# Designing a nanobody against a plasmid stabilization protein

An aspartate stands out on the target's helical surface, a negative charge beside a stretch of leucines and isoleucines. The target is a plasmid stabilization system family protein from the Brucella/Ochrobactrum group, possibly a single domain of it.

Target sequence: MTPFIRPAAQADLIEIGDYIAIDNPDRALSFIAEFKALIFSAIAVRPDSFPARPDLGEGLRVARHHRYLVFFTHNAERIEVLRILHGARDLQSILN

Starting nanobody: EVQLVESGGGLVQAGGSLRLSCVASGITLSRYSTAWYRQPPGNERDWVATILGDLEFYADSVKGRFTVSRDNAKNTLYLQMNSLEPEDTATYYCWDRSNNIWGQGTLVTVSS

Predicted starting complex, target first:
């Protein structure tokens, strides 16, 4: 099942990559590749193995990558990545 | 000094194809996100497509018809436009987000 990256999550990835690239362009590329592998390999293969976060949203699950959290939903038809956020941010405020 | 130069625009019949190029100097395109935007006559610039590493993102209006790609050896961003419609008529720009630099644009006119 191929995950769909929603527009807000696309923007999150772009911001993360551009932020890292200011000081370390090679690390920015490798970091984005790690997110790609997490989303299209780990989450795509076993979406139910990741913790649910109903406190942050109905049907919401989270996968951690370093200090970042990949928020996604999963049903019988598709996996959608909604946001990719730094874990220190006010997640309740941002997600709700 | 960062410079972006678009080319490949022109007049094409509806249903036709064009390939746009954006040659960059002063920046290595493969290391940053790079995007295509377009400005229809009398309208604002609209996002078309973005490439970030191996990831490609498209506006809904162009999905399945346009393909963004990059040739790292030539430091060039491409936009392959197929099944063109009159609504695709616009000046097309490439954009470097990191330096907020736009190219001069290349005009695409799709006649019915």
């Amino acid at each position: 099942m191929t995950p769909f990256i929603r527009p807000a999550a696309q923007a999150d990835l772009i911001e993360i990559g551009d932020y890292i690239a200011i000081d370390n362009p090679d690390r920015a590329l490798s970091f984005i590749a790690e997110f790609k592998a997490l989303i299209f390999s780990a989450i795509a293969v076993r979406p139910d193995s990741f913790p649910a976060r109903p406190d942050l949203g109905e049907g919401l699950r989270v996968a951690r990558h370093h200090r970042y959290l990949v928020f996604f939903t999963h049903n019988a038809e598709r996996i959608e990545v909604l946001r990719i956020l730094h874990g220190a941010r006010d997640l309740q405020s941002i997600l709700n | 000094e960062v410079q972006l130069v678009e080319s490949g625009g022109g007049l094409v019949q509806a249903g036709g194809s064009l390939r746009l190029s954006c040659v960059a100097s002063g920046i290595t395109l493969s290391r940053y996100s790079t995007a295509w935007y377009r400005q229809p006559p009398g309208n604002e610039r609209d996002w078309v497509a973005t490439i970030l590493g191996d990831l490609e993102f498209y506006a809904d209006s162009v999905k399945g018809r346009f393909t963004v790609s990059r040739d790292n050896a030539k430091n060039t961003l491409y936009l392959q436009m197929n099944s063109l419609e009159p609504e695709d008529t616009a000046t097309y720009y490439c954009w470097d987000r990191s330096n907020n630099i736009w190219g001069q644009g290349t005009l695409v006119t799709v006649s019915s």

Residues are numbered sequentially along each chain, without an antibody numbering scheme. Every structure and outcome here reflects a computer prediction, and none comes from the laboratory.

That aspartate, the target's Asp18, initially meets the binder's Ser33 in CDR1 and Arg97 in CDR3, while CDR2 lies across the neighboring hydrophobic surface. Each step changes the binder and is compared with the template, the best design so far.

## Step 1

Q: What comes of combining Arg31Asn and Ser33Asn in CDR1 with Leu52Ile in CDR2?

A: The variant scores below the template. Originally, Arg31 forms a salt bridge with the target's Asp26, Ser33 hydrogen-bonds to its Asp18, and Leu52 packs against its Leu13, Ile14 and Ile32. The variant has no reliable placement, so no single change can be blamed.

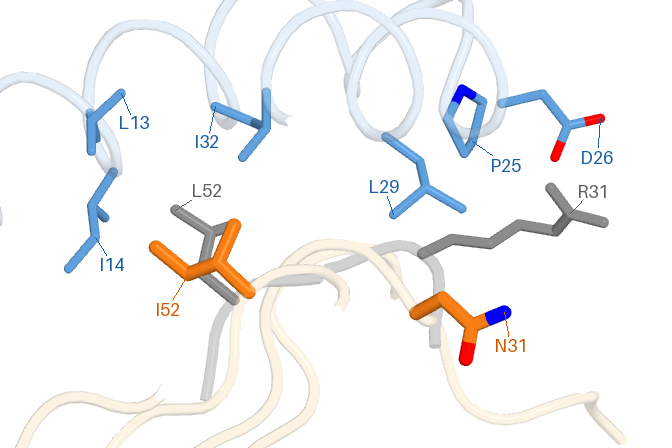
Leu52Ile and Arg31Asn near target Leu13, Ile14, Asp26 and Ile32, with old side chains gray, new ones orange and target residues blue. The close-ups each come from a single predicted structure, whose polar contacts are dashed; the discussion ignores those that don't recur across predictions.

## Step 2

Q: How does the binder fare with Tyr32Ser in CDR1 plus Leu55Pro and Phe57Leu in CDR2?

A: It is far inferior by the score. The original side chains rest on the target's Ala21, Lys36 and Gln10, respectively. All three replacements are smaller, and lost packing may explain why the binding mode becomes uncertain.

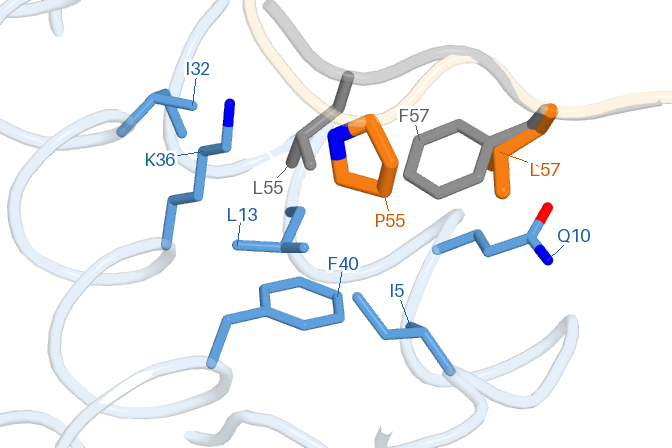
Phe57Leu and Leu55Pro, laid onto the template's pose, near target Gln10, Ile32 and Lys36.

## Step 3

Q: What do Tyr32Leu, Asp54Trp and Leu55Asp do together?

A: The calculation strongly disfavors them. Tyr32 touches the target's Ala21, while Asp54 and Leu55 lean on its Lys36. An aspartate at 55 could in principle pair with that lysine, but no trustworthy pose emerges to distinguish the three effects.

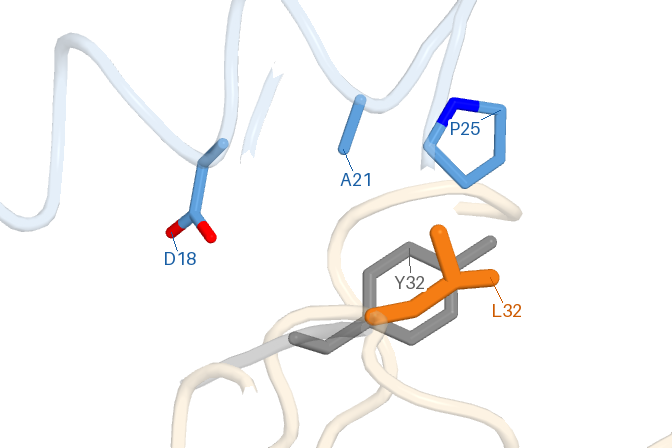
Tyr32Leu near target Asp18, Ala21 and Pro25.

## Step 4

Q: What follows from Ser33Thr, Thr50His and Arg97Gln, one in each CDR?

A: The design scores far below the template, and its position on the target is unresolved. Both partners of the target's Asp18 are replaced, one losing its positive charge, as is Thr50, which touches the target's Ile14. Any of these could contribute.

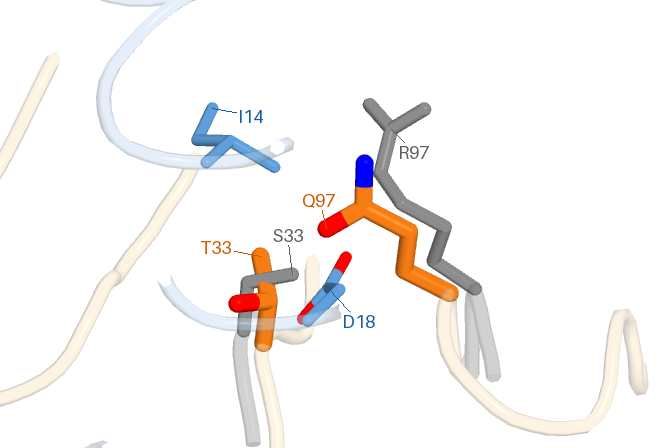
Arg97Gln and Ser33Thr, laid onto the template's pose, beside target Ile14 and Asp18.

## Step 5

Q: How do Arg31Asn and Leu52Ile perform alongside Leu55Tyr?

A: This trio is heavily disfavored, with no dependable pose. It removes the charge facing the target's Asp26, moves a branch point beside its Leu13 and Ile14, and puts a phenol near its Lys36. Two changes are shared with step 1, which casts suspicion on them without isolating either.

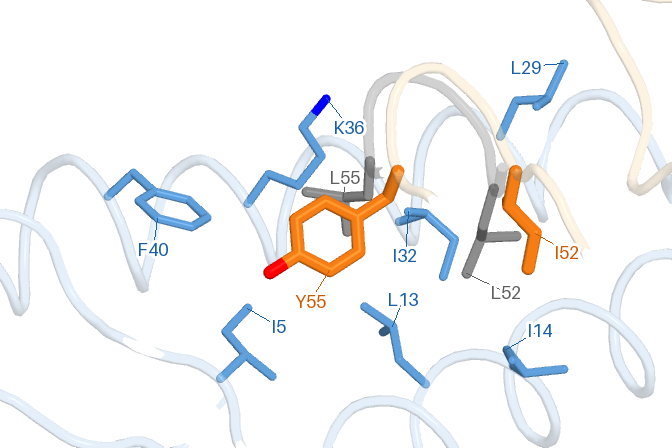
Leu55Tyr and Leu52Ile near target Leu13, Ile14, Ile32, Lys36 and Phe40.

## Step 6

Q: What does Asp54Glu do in CDR2?

A: It scores level with the template, which stays. Aspartate packs against the target's Lys36, whereas the longer glutamate forms a salt bridge with it. Leu55 also picks up the target's Ile32. Competition from water may leave such an ion pair worth little.

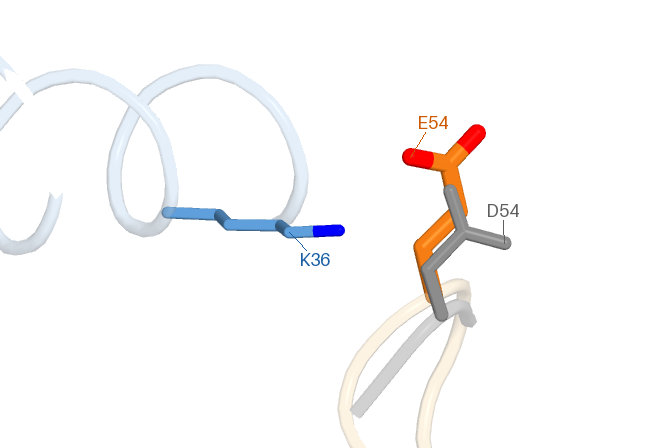
Asp54Glu beside target Lys36.

## Step 7

Q: What is the effect of Arg31Gln alone?

A: The calculation has no real preference, so Arg31 remains. Glutamine gives up the salt bridge to the target's Asp26 and only grazes its Pro25 and Leu29. Thr50 leaves the target's Ile14, while Asp54 gains a backbone hydrogen bond to its Lys36 and Leu55 reaches its Phe40. The bridge seems dispensable, or its loss is offset.

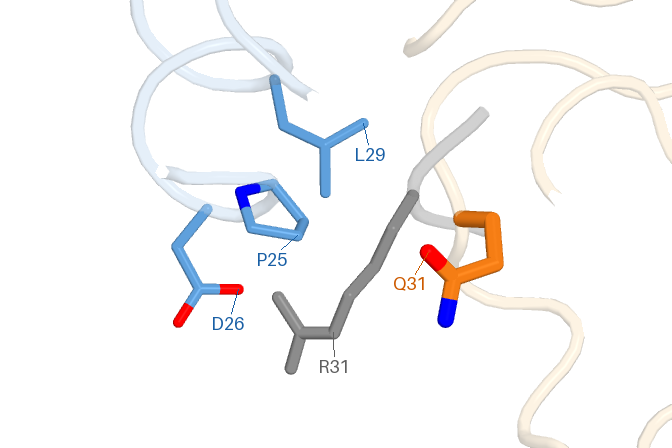
Arg31Gln near target Pro25, Asp26 and Leu29.

## Step 8

Q: How does Leu55Lys compare?

A: By the score it is much inferior, and it cannot be placed with confidence. Leucine packs on the target's Lys36, close to its Ile32 and Phe40. A lysine here probably suffers from both the like charge and the oily surroundings.

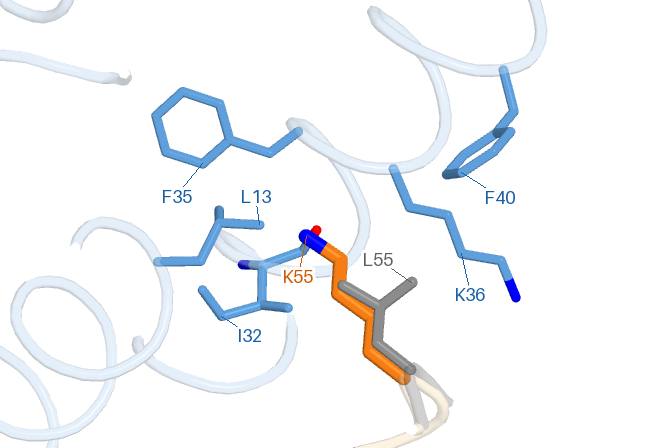
Leu55Lys, laid onto the template's pose, near target Ile32, Lys36 and Phe40.

## Step 9

Q: What happens when Phe57Tyr adds a hydroxyl to CDR2?

A: The variant scores below the template. Phenylalanine rests against the target's Gln10, but tyrosine yields no settled pose. There may be no room or hydrogen-bonding partner for the hydroxyl, though no contacts are available to confirm this.

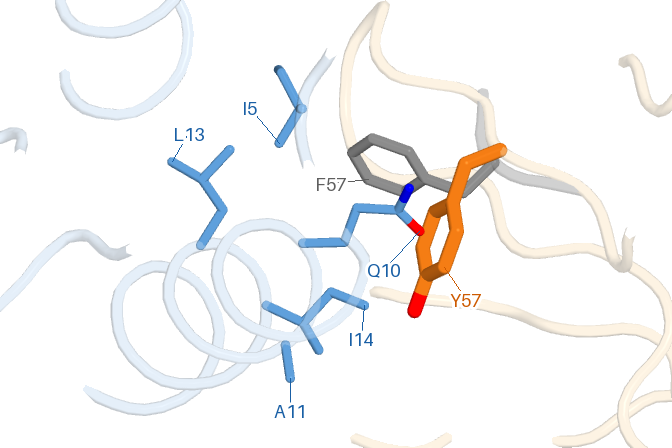
Phe57Tyr, laid onto the template's pose, near target Ile5, Gln10 and Ile14.

## Step 10

Q: What does Ser30Val do in CDR1?

A: It is superior by the score and joins the template. Serine hardly reaches the target's Leu29, whereas valine packs against it, plausibly shielding more nonpolar surface. Elsewhere, Ser98 gains a hydrogen bond to the target's Asp18, while Tyr32 and Thr50 lose their contacts with its Ala21 and Ile14.

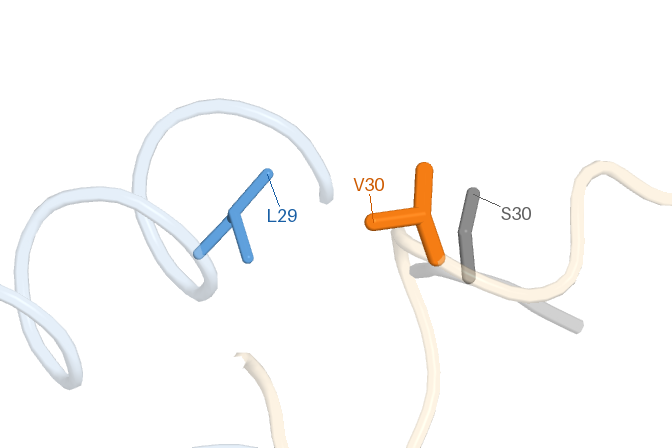
Ser30Val beside target Leu29.

## Step 11

Q: How does Arg97Ser affect CDR3?

A: The calculation disfavors it. In this template, arginine lies along the target's Ile14 and forms a salt bridge with its Asp18. Serine offers only a hydrogen bond to that aspartate, and Ser98 loses its own. Tyr32 regains the target's Ala21, apparently too little to compensate.

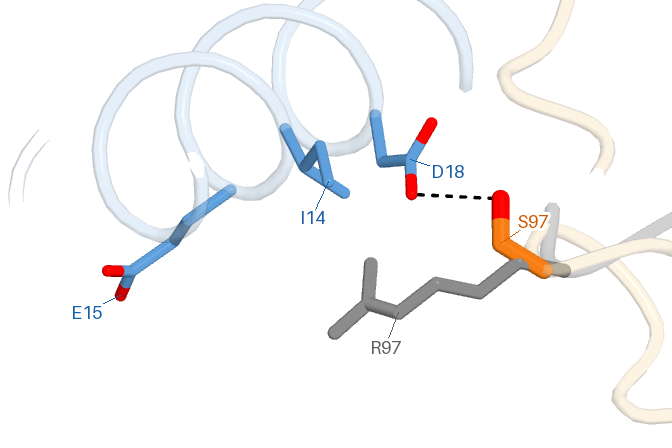
Arg97Ser near target Ile14, Glu15 and Asp18.

## Step 12

Q: What comes of Leu55Phe?

A: It scores above the template and is carried forward. Leucine now touches the target's Ile32 and Lys36. Phenylalanine keeps both and adds its Ile5, Leu13 and Phe40, while Tyr32 returns to its Ala21. The broad, nonpolar ring seems to fill a hydrophobic pocket that leucine only partly occupies.

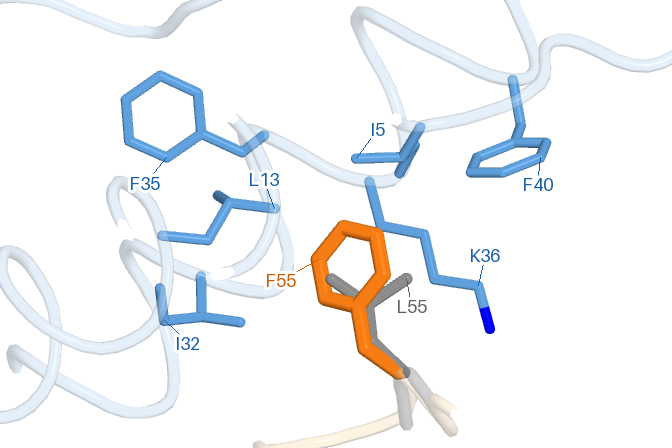
Leu55Phe among target Ile5, Leu13, Ile32, Lys36 and Phe40.

## Step 13

Q: How does Arg97Gln fare by itself?

A: It falls far below the template's score. Arginine's packing on the target's Ile14 and salt bridge with its Asp18 give way to glancing contacts. With the present CDR1, a shorter, neutral side chain appears to leave that charge poorly satisfied.

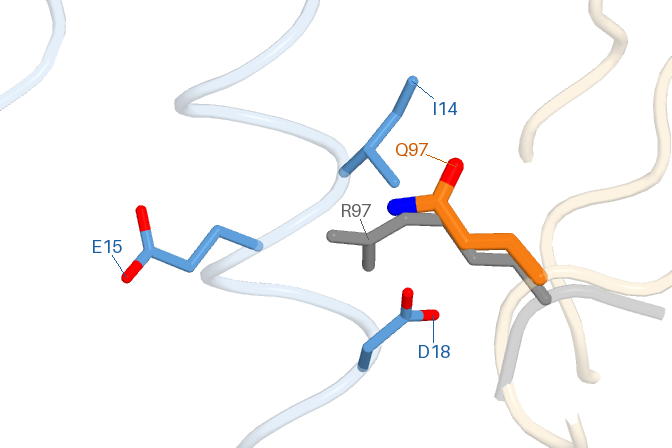
Arg97Gln near target Ile14, Glu15 and Asp18.

## Step 14

Q: What does Phe57Leu do on its own?

A: The change is strongly disfavored. Leucine still touches the target's Gln10 and adds its Ile5, while Asp54 loses contact with its Lys36. These contacts do not explain so large a drop, though the flat ring's shape may matter.

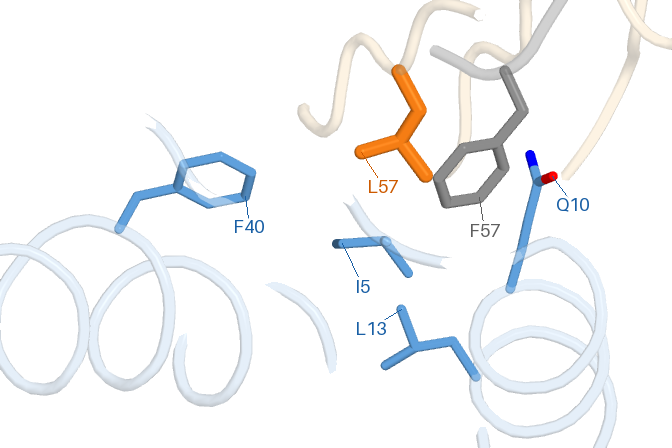
Phe57Leu near target Ile5, Gln10, Leu13 and Phe40.

## Step 15

Q: What is the outcome of Arg31Ser?

A: Serine is inferior by the score. It loses arginine's contacts with the target's Pro25 and Asp26 and just brushes its Leu29, although Tyr32 gains contacts with its Gly17 and Asp18. Since glutamine was tolerated on an earlier template, length may count for more than charge here.

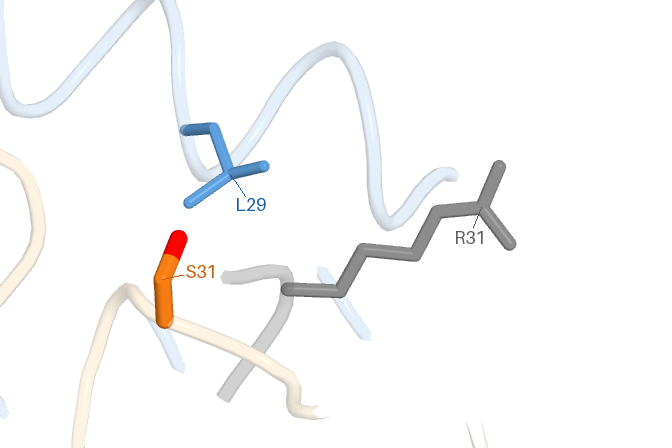
Arg31Ser beside target Leu29, with the template laid onto the new pose.

## Step 16

Q: How do Arg31Leu, Phe57Asn and Arg97Tyr act in combination?

A: They score far below the template, and the binder finds no credible placement. The charges facing the target's Asp26 and Asp18 disappear, along with the ring against its Gln10. Each position has already proved sensitive alone, so the cost may be shared.

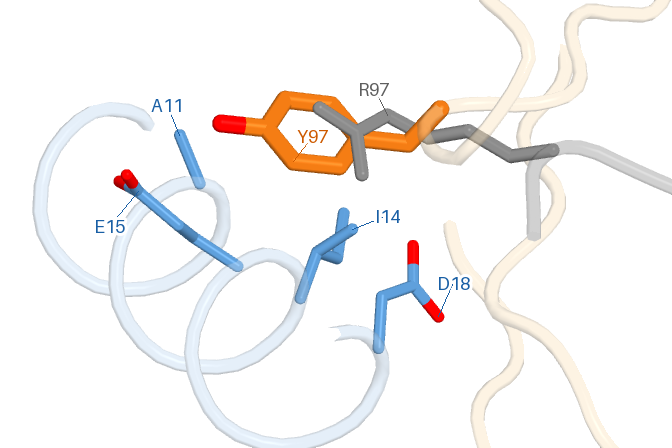
Arg97Tyr near target Ile14, Glu15 and Asp18.

## Step 17

Q: What results from Tyr32Leu, Ser33His and Arg97Gln together?

A: The calculation favors the set, and all three enter the template. Tyrosine touched the target's Ala21, but leucine settles among its Gly17, Ala28, Leu29 and Ile32. His33 preserves serine's hydrogen bond to the target's Asp18, and Gln97 packs against that aspartate without a salt bridge. Arg31 loses the target's Pro25 and Asp26.

Arg97Gln alone was costly in step 13, so the CDR1 changes apparently alter what position 97 needs. The new hydrophobic packing is a plausible source of the gain, but neither CDR1 change is tested separately.

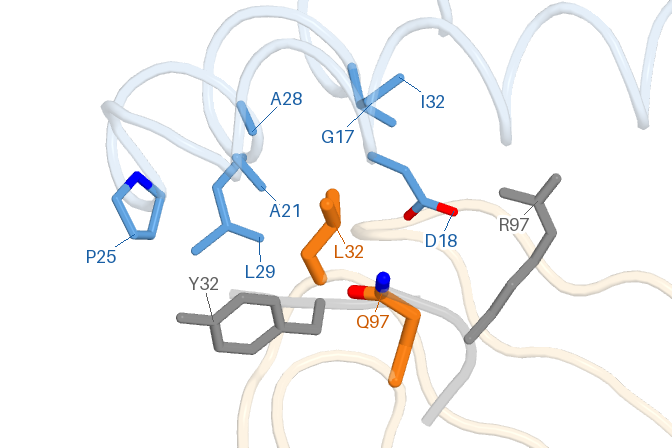
Tyr32Leu and Arg97Gln near target Gly17, Asp18, Ala28, Leu29 and Ile32.

## Step 18

Q: How does the interface respond to Phe57Gln?

A: The variant is far inferior by the score. Phenylalanine now covers the target's Gln10 and Ile14. Glutamine instead meets the loop residues Phe4 and Ile5 of the target, hydrogen-bonding to the latter's backbone, and the pose shifts. Despite new contacts elsewhere, His33 loses its bond to the target's Asp18, and Leu32 and Leu52 lose some packing. The ring may help hold the binder in register.

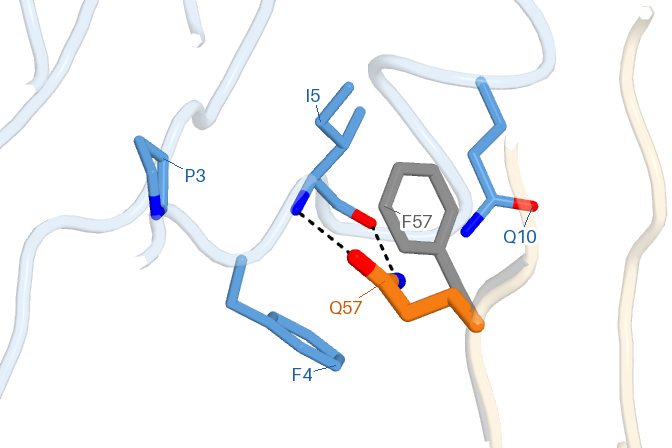
Phe57Gln near target Phe4, Ile5 and Gln10, with the template laid onto the new pose.

## Step 19

Q: What does Phe55Pro do?

A: It is sharply disfavored, and the pose becomes uncertain. Proline probably cannot span the pocket from the target's Ile5 to its Phe40 as phenylalanine does, and it also constrains the CDR2 backbone.

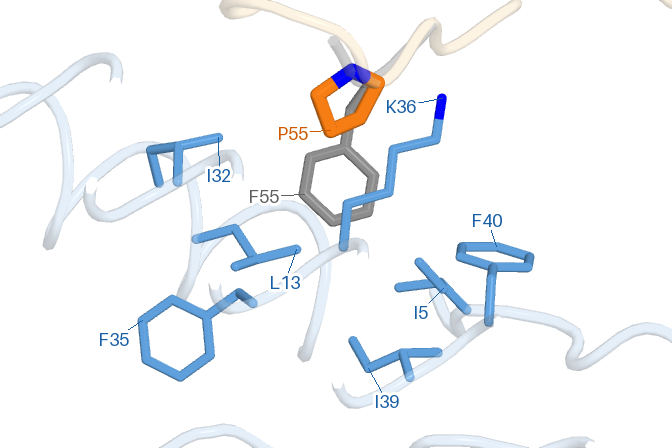
Phe55Pro, laid onto the template's pose, near target Ile5, Leu13, Ile32, Lys36 and Phe40.

## What the target wants

The best design is the template from step 17, carrying Ser30Val, Tyr32Leu, Ser33His, Leu55Phe and Arg97Gln. It scores far above the start, and its interface is predicted with confidence.

Final nanobody: EVQLVESGGGLVQAGGSLRLSCVASGITLVRLHTAWYRQPPGNERDWVATILGDFEFYADSVKGRFTVSRDNAKNTLYLQMNSLEPEDTATYYCWDQSNNIWGQGTLVTVSS

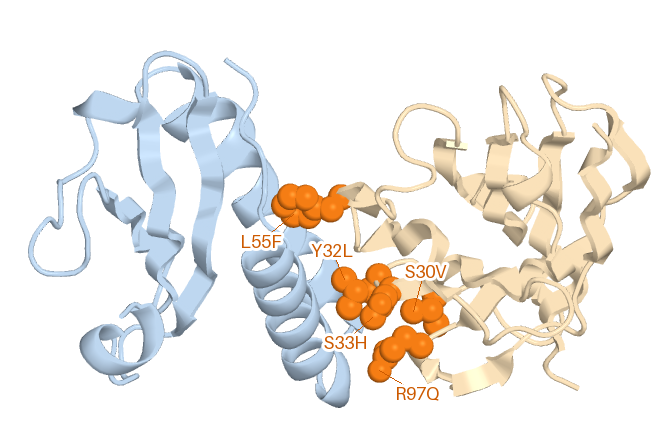
The final complex, with the target pale blue, the binder pale orange and side chains that differ from the start as orange spheres.

The predictions favor a largely hydrophobic grip. In CDR2, Phe55 fills the pocket lined by the target's Ile5, Leu13, Ile32, Lys36 and Phe40, and Phe57 covers its Gln10 and Ile14. Leu52, never changed alone, packs on the same surface. In CDR1, valine is preferred to serine at 30, and Leu32 nestles against the target's Leu29 and Ile32.

The target's Asp18 appears to need polar partners: either Ser33 with Arg97, or His33 with Gln97 in the company of Leu32. Salt bridges to its Asp26 and Lys36 look optional.

The calculations argue against lysine or proline at 55, tyrosine, leucine or glutamine at 57, serine at 31, and replacing Arg97 while positions 32 and 33 keep their original residues.